The target is a TetR/AcrR family transcriptional regulator from Maricaulis.

Target sequence: MTGLRDRKKQALRQAIYDAGLQLFERDGYDAVSVAMITRELKIAKGTFFNHFPNKADILAEWYETTMMASLAAALPGGLSPIERLVERIHSGGAEAAKAPELWRAKNAEATRTASIQDAEYRVDTAFRACLLDEIQSAMQDRVWRSDVAPDALADLVAALATGTWREVMIANRVADARSLLNARLATLQQLCRIVSEPPKR

Starting binder sequence: MSLKEKLQKLLETGKDKEEDKKIIKKIARELKGVPKNFKEVMLDWVDNSDDIRQLRIAIKVLLFILEKEEKK

Predicted complex (target, then binder):
């Protein structure tokens, strides 16, 4: 009895979330109201607000869930440090590129919407942590050596990644992202005097 | 009950933030293959969350990680 009611409530929340995202992609985020979402599902507005305080919370949840999940993915073995960084950066950006209207809406909301700003902060923090993991592992395994501190390198890589993705997304050149990341990270490696050695076997 | 089943049930029925946090953190600590600093960031967020929505997001991320591990 309790379990059935809870499963129905979760299923309804998921339906609201999915319908919201679908309408955002189809009609544009700014054009979609709560009323449009509730009408699509034939539910009351009060039902929507029981699950989401506003429509921006659907967008925030999409962004954070999508980006965090992509950052957690295990990478295949045999990759160089640069290749691992490229894969960490590319995985998240590629997922965002699948929903360009949602990405655009998230960016527009980021200047004024607390739930979006909070989601971005958590994603950026986790992203930097993943980059730091890769850099520290490469240095601990003696595959990379540099006088630049690992956290400073992670900050530089994060800034480079963010700038590269913004550039290719705005220019509609997403296909160029991987090659640009490789080239720019190779330049960073050179400028930071990072000495690379092959992985030990 | 599998870790995935525990997380799914928590997503459906979770109502006690502190007990839910304990369960989420235990599961996150047991995950393998997850980057170390990423895991620590996630655990910190769960600890400091005042918002049930944030806990739902953490659960969804952990479920996604477990599902990827099962695809092998």
């Amino acid at each position: 009895m309790t379990g059935l009611r809870d499963r129905k409530k979760q299923a309804l929340r998921q339906a609201i979330y999915d319908a919201g995202l679908q309408l955002f992609e189809r009609d544009g985020y700014d054009a979609v109201s709560v009323a449009m979402i509730t009408r699509e599902l034939k539910i009351a507005k009060g039902t929507f607000f029981n699950h989401f305080p506003n429509k921006a919370d659907i967008l925030a949840e999409w962004y954070e869930t999508t980006m965090m999940a992509s950052l957690a993915a295990a990478l295949p073995g045999g990759l160089s440090p640069i290749e691992r960084l490229v894969e960490r950066i590319h995985s998240g950006g590629a997922e965002a590129a699948k929903a360009p209207e949602l990405w655009r809406a998230k960016n527009a909301e980021a200047t004024r919407t607390a739930s979006i700003q909070d989601a971005e902060y958590r994603v950026d923090t986790a992203f930097r942590a993943c980059l730091l993991d890769e850099i520290q592992s490469a240095m601990q395994d003696r595959v990379w050596r540099s006088d630049v501190a690992p956290d400073a390198l992670a900050d530089l890589v994060a800034a480079l990644a963010t700038g590269t993705w913004r550039e290719v997304m705005i220019a509609n050149r997403v296909a160029d992202a991987r090659s640009l990341l490789n080239a720019r990270l190779a330049t960073l490696q050179q400028l930071c005097r990072i000495v690379s050695e092959p992985p030990k076997r | 009950m599998s870790l995935k089943e525990k997380l799914q049930k928590l997503l459906e029925t979770g109502k006690d933030k502190e007990e839910d946090k304990k369960i989420i953190k235990k599961i996150a600590r047991e995950l393998k293959g997850v980057p170390k600093n990423f895991k620590e960031v996630m655990l910190d967020w769960v600890d400091n969350s005042d918002d049930i929505r944030q806990l739902r997001i953490a659960i969804k991320v952990l479920l996604f990680i477990l599902e990827k591990e099962e695809k092998k």

All structures and binding outcomes described here are computed predictions, not measurements.

## Trial 1

What happens when the starting binder receives W45→N and F64→K together?

The pair is predicted to weaken binding, so the starting design remains the parent, the design on which the next swaps are made. In it, W45 lies against target M68, R122 and A126, and F64 against target A69. The variant cannot be placed reliably, and neither swap can be singled out.

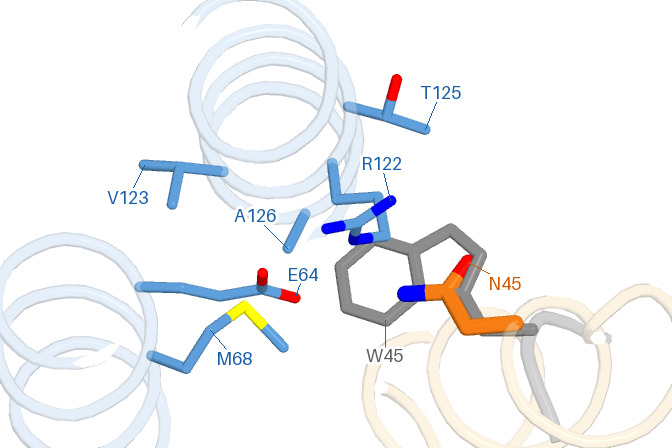
W45→N overlaid on the parent's pose near target M68, R122 and A126, with the old side chain gray, the new one orange and target residues blue. Each close-up shows one of several predicted models, with close polar atoms joined by dashes; only those that persist from model to model count as bonds in the text.

## Trial 2

How does the binder fare with N37→E and F38→L, neighbors in helix 3?

Predicted binding weakens, and the parent stays. Its N37 hydrogen-bonds to target D133 and Q136, while F38 nestles among target M68, L71, A72, A126 and C130. The variant's position is uncertain, but glutamate might repel D133, and leucine might underfill that hydrophobic patch.

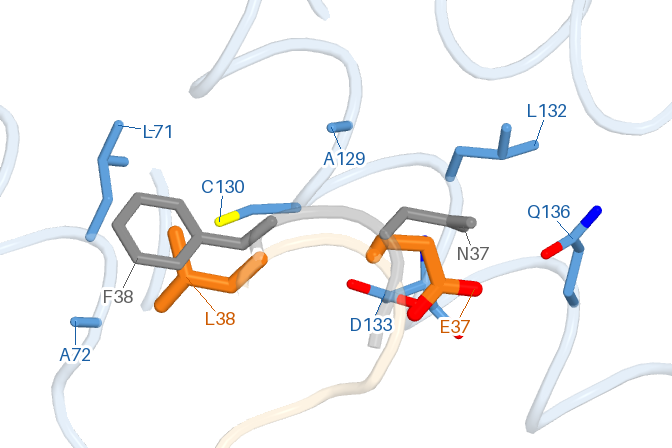
N37→E and F38→L overlaid on the parent's pose near target L71, A72, C130, D133 and Q136.

## Trial 3

What does W45→I do in helix 3?

It is predicted to strengthen binding, and the variant becomes the parent. Isoleucine keeps tryptophan's contact with target R122 but no longer reaches M68 or A126. Binder N37 trades its hydrogen bond to target Q136 for one to the backbone of A129, and binder K60 moves away from the like charge of target R13. A smaller hydrophobic side chain may let the helices settle more comfortably.

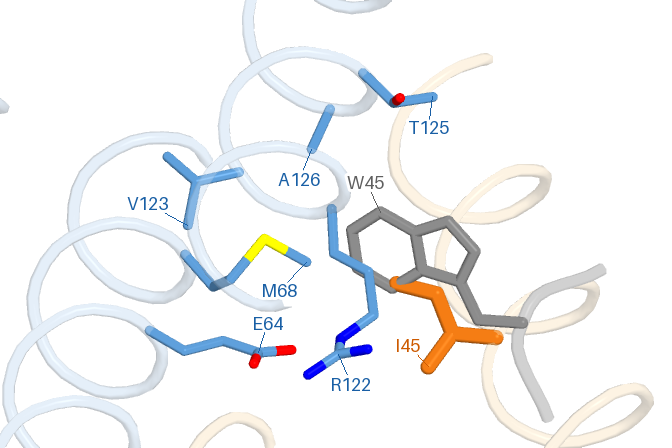
W45→I beside target M68, R122 and A126.

## Trial 4

What follows from combining V41→A in helix 3 with R53→F in helix 4?

Binding is predicted to weaken sharply, so both are dropped. The parent's V41 rests on target T125 and A126, and its R53 touches target P53 and forms a salt bridge with D57. Alanine offers less surface and phenylalanine has no charge, but the variant yields no dependable model, and either could be responsible.

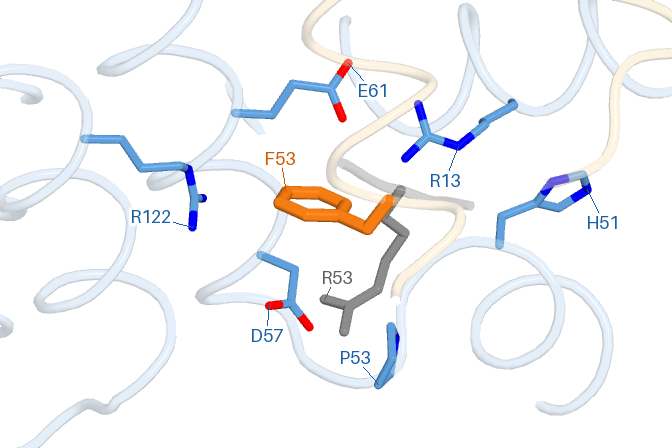
R53→F near target H51, P53 and D57.

## Trial 5

How does F64→E in binder helix 4 affect binding?

The prediction is much stronger binding, and this becomes the parent. Glutamate touches target A69, as phenylalanine did. Binder K72 gains a hydrogen bond to the backbone of target A74, and binder K60 now leans on target E61, though it also nears the positive R13 again. These contacts do not fully explain so large a gain; perhaps the site is exposed enough to prefer a polar side chain.

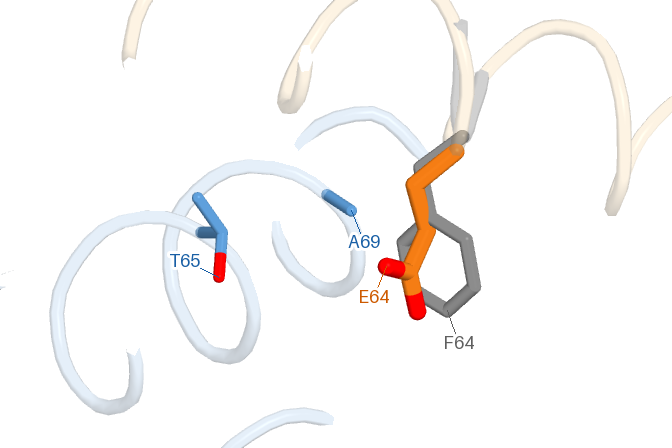
F64→E beside target T65 and A69.

## Trial 6

What is the effect of R53→Q?

This swap is predicted to weaken binding and is set aside. Glutamine hydrogen-bonds to target R13 but gives up arginine's contact with target P53. Binder K68 also loses its salt bridge to target E95, and binder E12 and K60 lose packing against target Q10 and E61, respectively. The new bond apparently does not repay these losses.

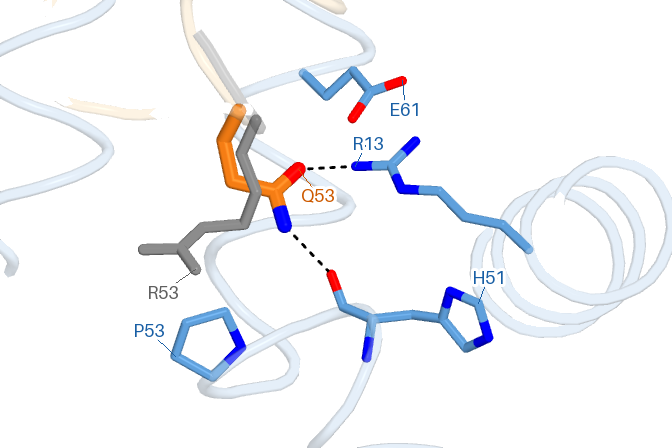
R53→Q near target R13 and P53.

## Trial 7

What does F38→L do alone, on the current parent?

It is predicted to weaken binding greatly, and F38 is retained. The ring sits among target M68, L71, A72, A126 and C130, whereas the leucine variant finds no reliable placement. Hydrophobicity alone seems insufficient here, and the ring's size and flat shape probably matter.

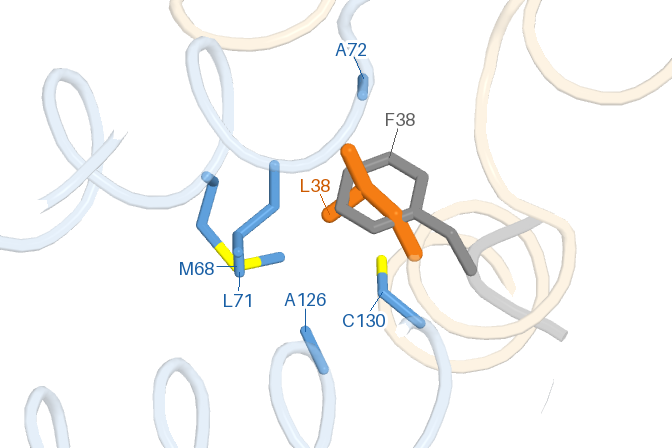
F38→L overlaid on the parent's pose among target M68, L71, A72, A126 and C130.

## Trial 8

What comes of pairing I52→E with E69→N in helix 4?

Together they are predicted to strengthen binding, giving a new parent. Position 52 makes no lasting target contact before or after. N69 hydrogen-bonds to the backbone of target A74, where glutamate had no steady partner. Binder E12 gains a salt bridge to target R7, while binder V34 and F38 lose touch with target A72 and L71, respectively. Asparagine's amide suits an exposed loop backbone, but neither swap is tested alone.

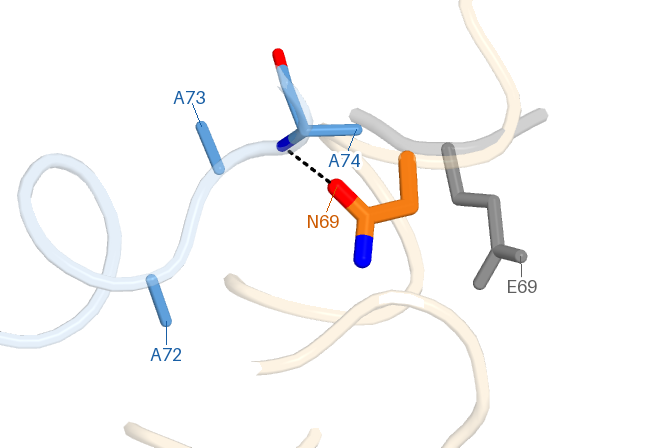
E69→N beside target A72, A73 and A74.

## Trial 9

How do P35→Q, in the loop before helix 3, and R53→G play out?

Predicted binding falls steeply, and the parent is kept. Proline contacts target A72, R88, C130 and D133. Glutamine retains R88 and C130 and forms a backbone hydrogen bond with A72, but the backbones of binder K36 and N37 lose their bonds to D133. Glycine gives up target P53. A looser loop or a less stable helix 4 could each contribute.

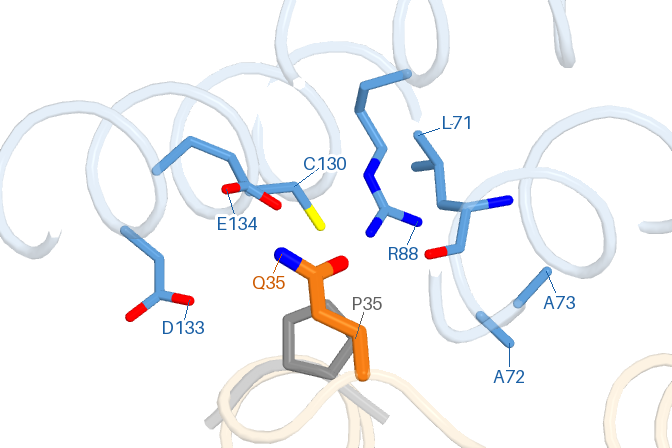
P35→Q near target A72, R88, C130 and D133.

## Trial 10

What happens with L11→K in helix 1?

Much weaker binding is predicted, so leucine stays. It lies against target Q10, whereas lysine has no lasting target contact and the binder shifts. A positive charge may be unwelcome near this target helix, which carries R7, K9 and R13, or leucine may help hold the binder's own helices together.

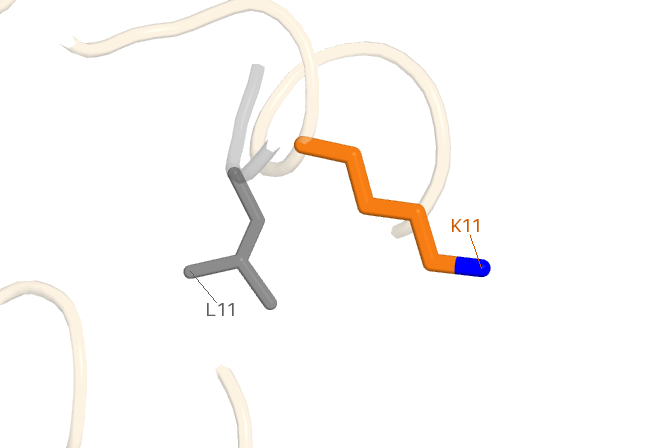
L11→K with the old binder overlaid on the new pose, and no target residue close enough to draw.

## Trial 11

Where does P35→L leave the design?

It is predicted to weaken binding and is not carried forward. Leucine keeps proline's contacts with target R88, C130 and D133 but misses A72. The backbone of binder F38 gains a bond to D133, while binder K60 and I65 lose packing against target E61 and A69, respectively. Proline's rigid ring may set the loop's shape better.

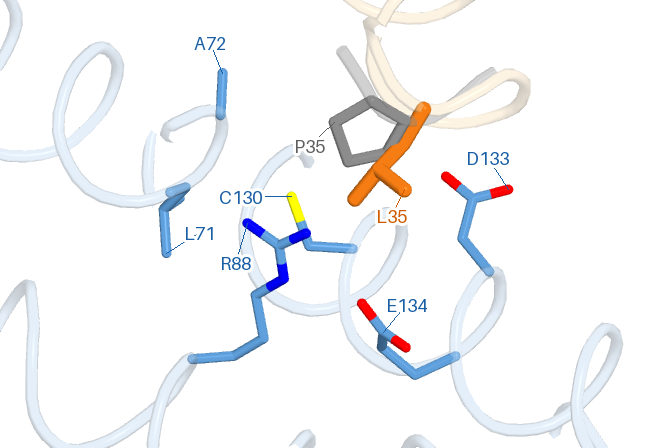
P35→L near target A72, R88, C130 and D133.

## Trial 12

What does V41→Q do?

The model predicts far weaker binding, leaving the parent in place. Valine fits against target T125 and A126, but glutamine meets target A69 instead, with the binder docked differently. A longer, polar side chain probably cannot fit the original close contact.

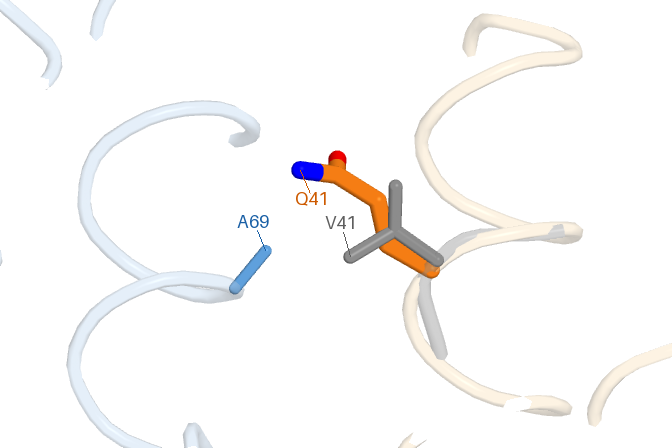
V41→Q near target A69, with the old binder overlaid on the new pose.

## Trial 13

How does the binder respond to N37→Y with F38→Y?

The pair is predicted to weaken binding substantially and is discarded. Y37 touches target A129, C130 and D133 but lacks asparagine's hydrogen bonds to D133 and Q136. Y38 bonds to the backbone of target M68 and reaches L71, yet leaves A126 and C130. Binder P35 and K36 also lose hold of D133. The added bulk may displace the start of helix 3, though the swaps' shares are unknown.

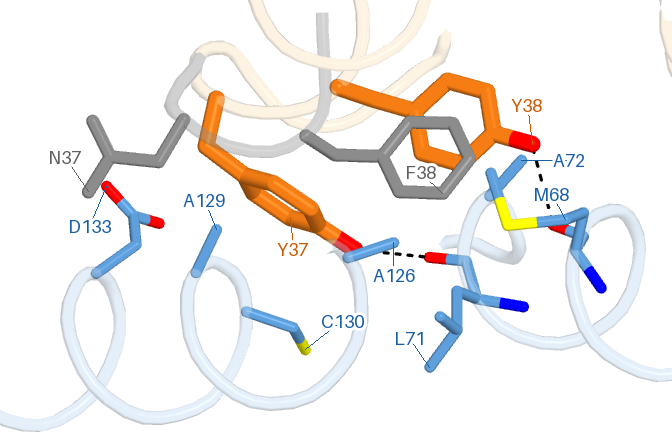
N37→Y and F38→Y among target M68, A72, A129, C130 and D133.

## Trial 14

What results from M42→D in helix 3 plus V61→Y in helix 4?

A large loss of binding is predicted, so the parent stands. Its M42 only grazes target M68, while V61 sits against target T65 and M68. No trustworthy arrangement emerges for the variant. A charge beside the methionine or crowding by tyrosine could be the cause.

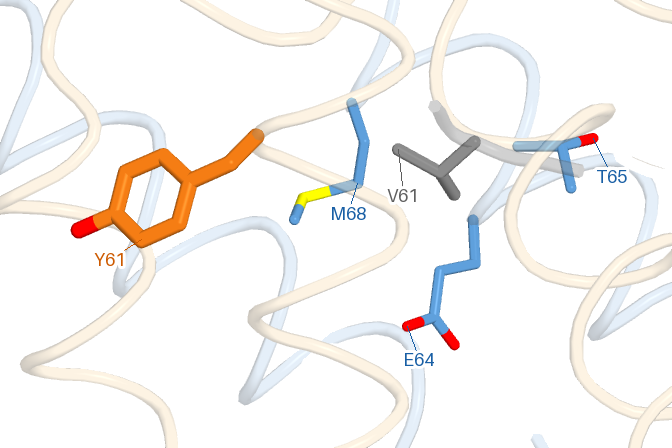
V61→Y overlaid on the parent's pose near target E64, T65 and M68.

## Trial 15

What difference does I65→M make in helix 4?

Binding is predicted to weaken markedly, and isoleucine is kept. It spans target A69 and A72, whereas methionine touches only A69. The salt bridge from binder E12 to target R7 also disappears. A branched side chain may cover these small alanines better than a flexible one.

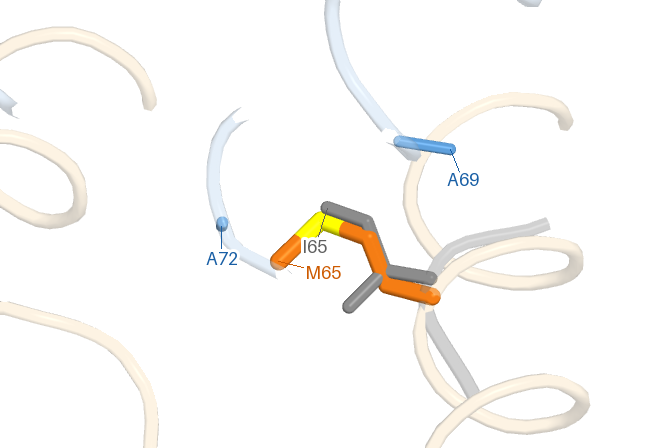
I65→M beside target A69 and A72.

## Trial 16

How does L11→H fare?

It is predicted to weaken binding greatly, and the parent is unchanged. Leucine rests against target Q10, but the histidine variant cannot be positioned with confidence. Taken with the lysine result, this suggests a need for a hydrophobic side chain, rather than just a problem with positive charge.

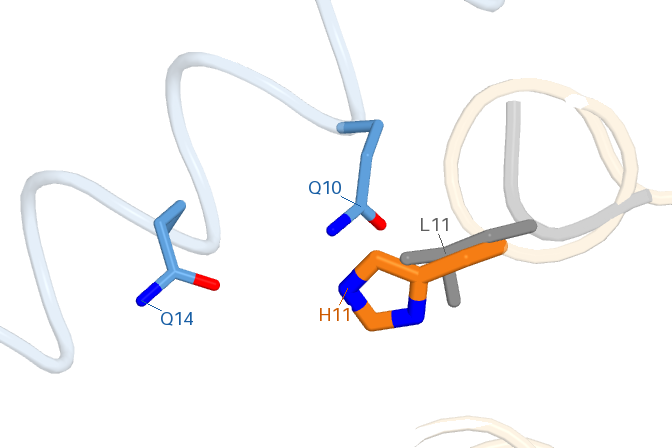
L11→H overlaid on the parent's pose near target Q10 and Q14.

## Trial 17

What happens when the binder receives E64→D?

Predicted binding weakens, so glutamate remains. Both side chains touch target A69, but with aspartate, binder E12 loses its salt bridge to target R7 and binder K60 its packing against target E61. The local contact does not explain the difference; aspartate's poorer fit in helices might.

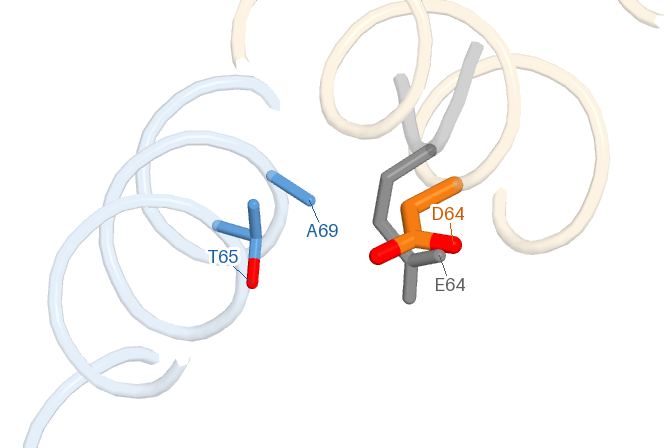
Binder E64→D beside target T65 and A69.

## What the predictions favor

The best design comes from trial 8. It carries W45→I, F64→E, I52→E and E69→N, and is predicted to bind much more strongly than the start, with a confidently modelled interface.

Final binder sequence: MSLKEKLQKLLETGKDKEEDKKIIKKIARELKGVPKNFKEVMLDIVDNSDDERQLRIAIKVLLEILEKNEKK

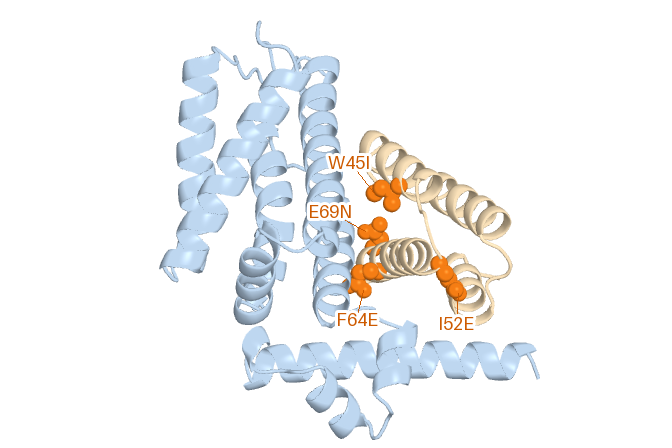
The whole final complex, with the target pale blue, the binder pale orange and the side chains changed from the start as orange spheres.

The predictions favor a hydrophobic center: binder F38 against target M68, A72, A126 and C130, supported by compact, branched side chains. These are V41 on target T125 and A126, I45 on R122, I65 on A69 and A72, and probably V61 on T65 and M68. Binder P35 appears to shape the loop beside target D133, where the K36 backbone and N37 make hydrogen bonds, although N37 is never swapped alone.

Around this center, the predictions favor leucine at binder position 11, arginine at 53 and glutamate at 64. Glutamate at 52 and asparagine at 69 are supported only as a pair. They argue against shrinking F38, putting polar residues at 11 or 41, replacing P35, using methionine at 65, or assuming that a similar side chain or a new hydrogen bond will preserve the fit.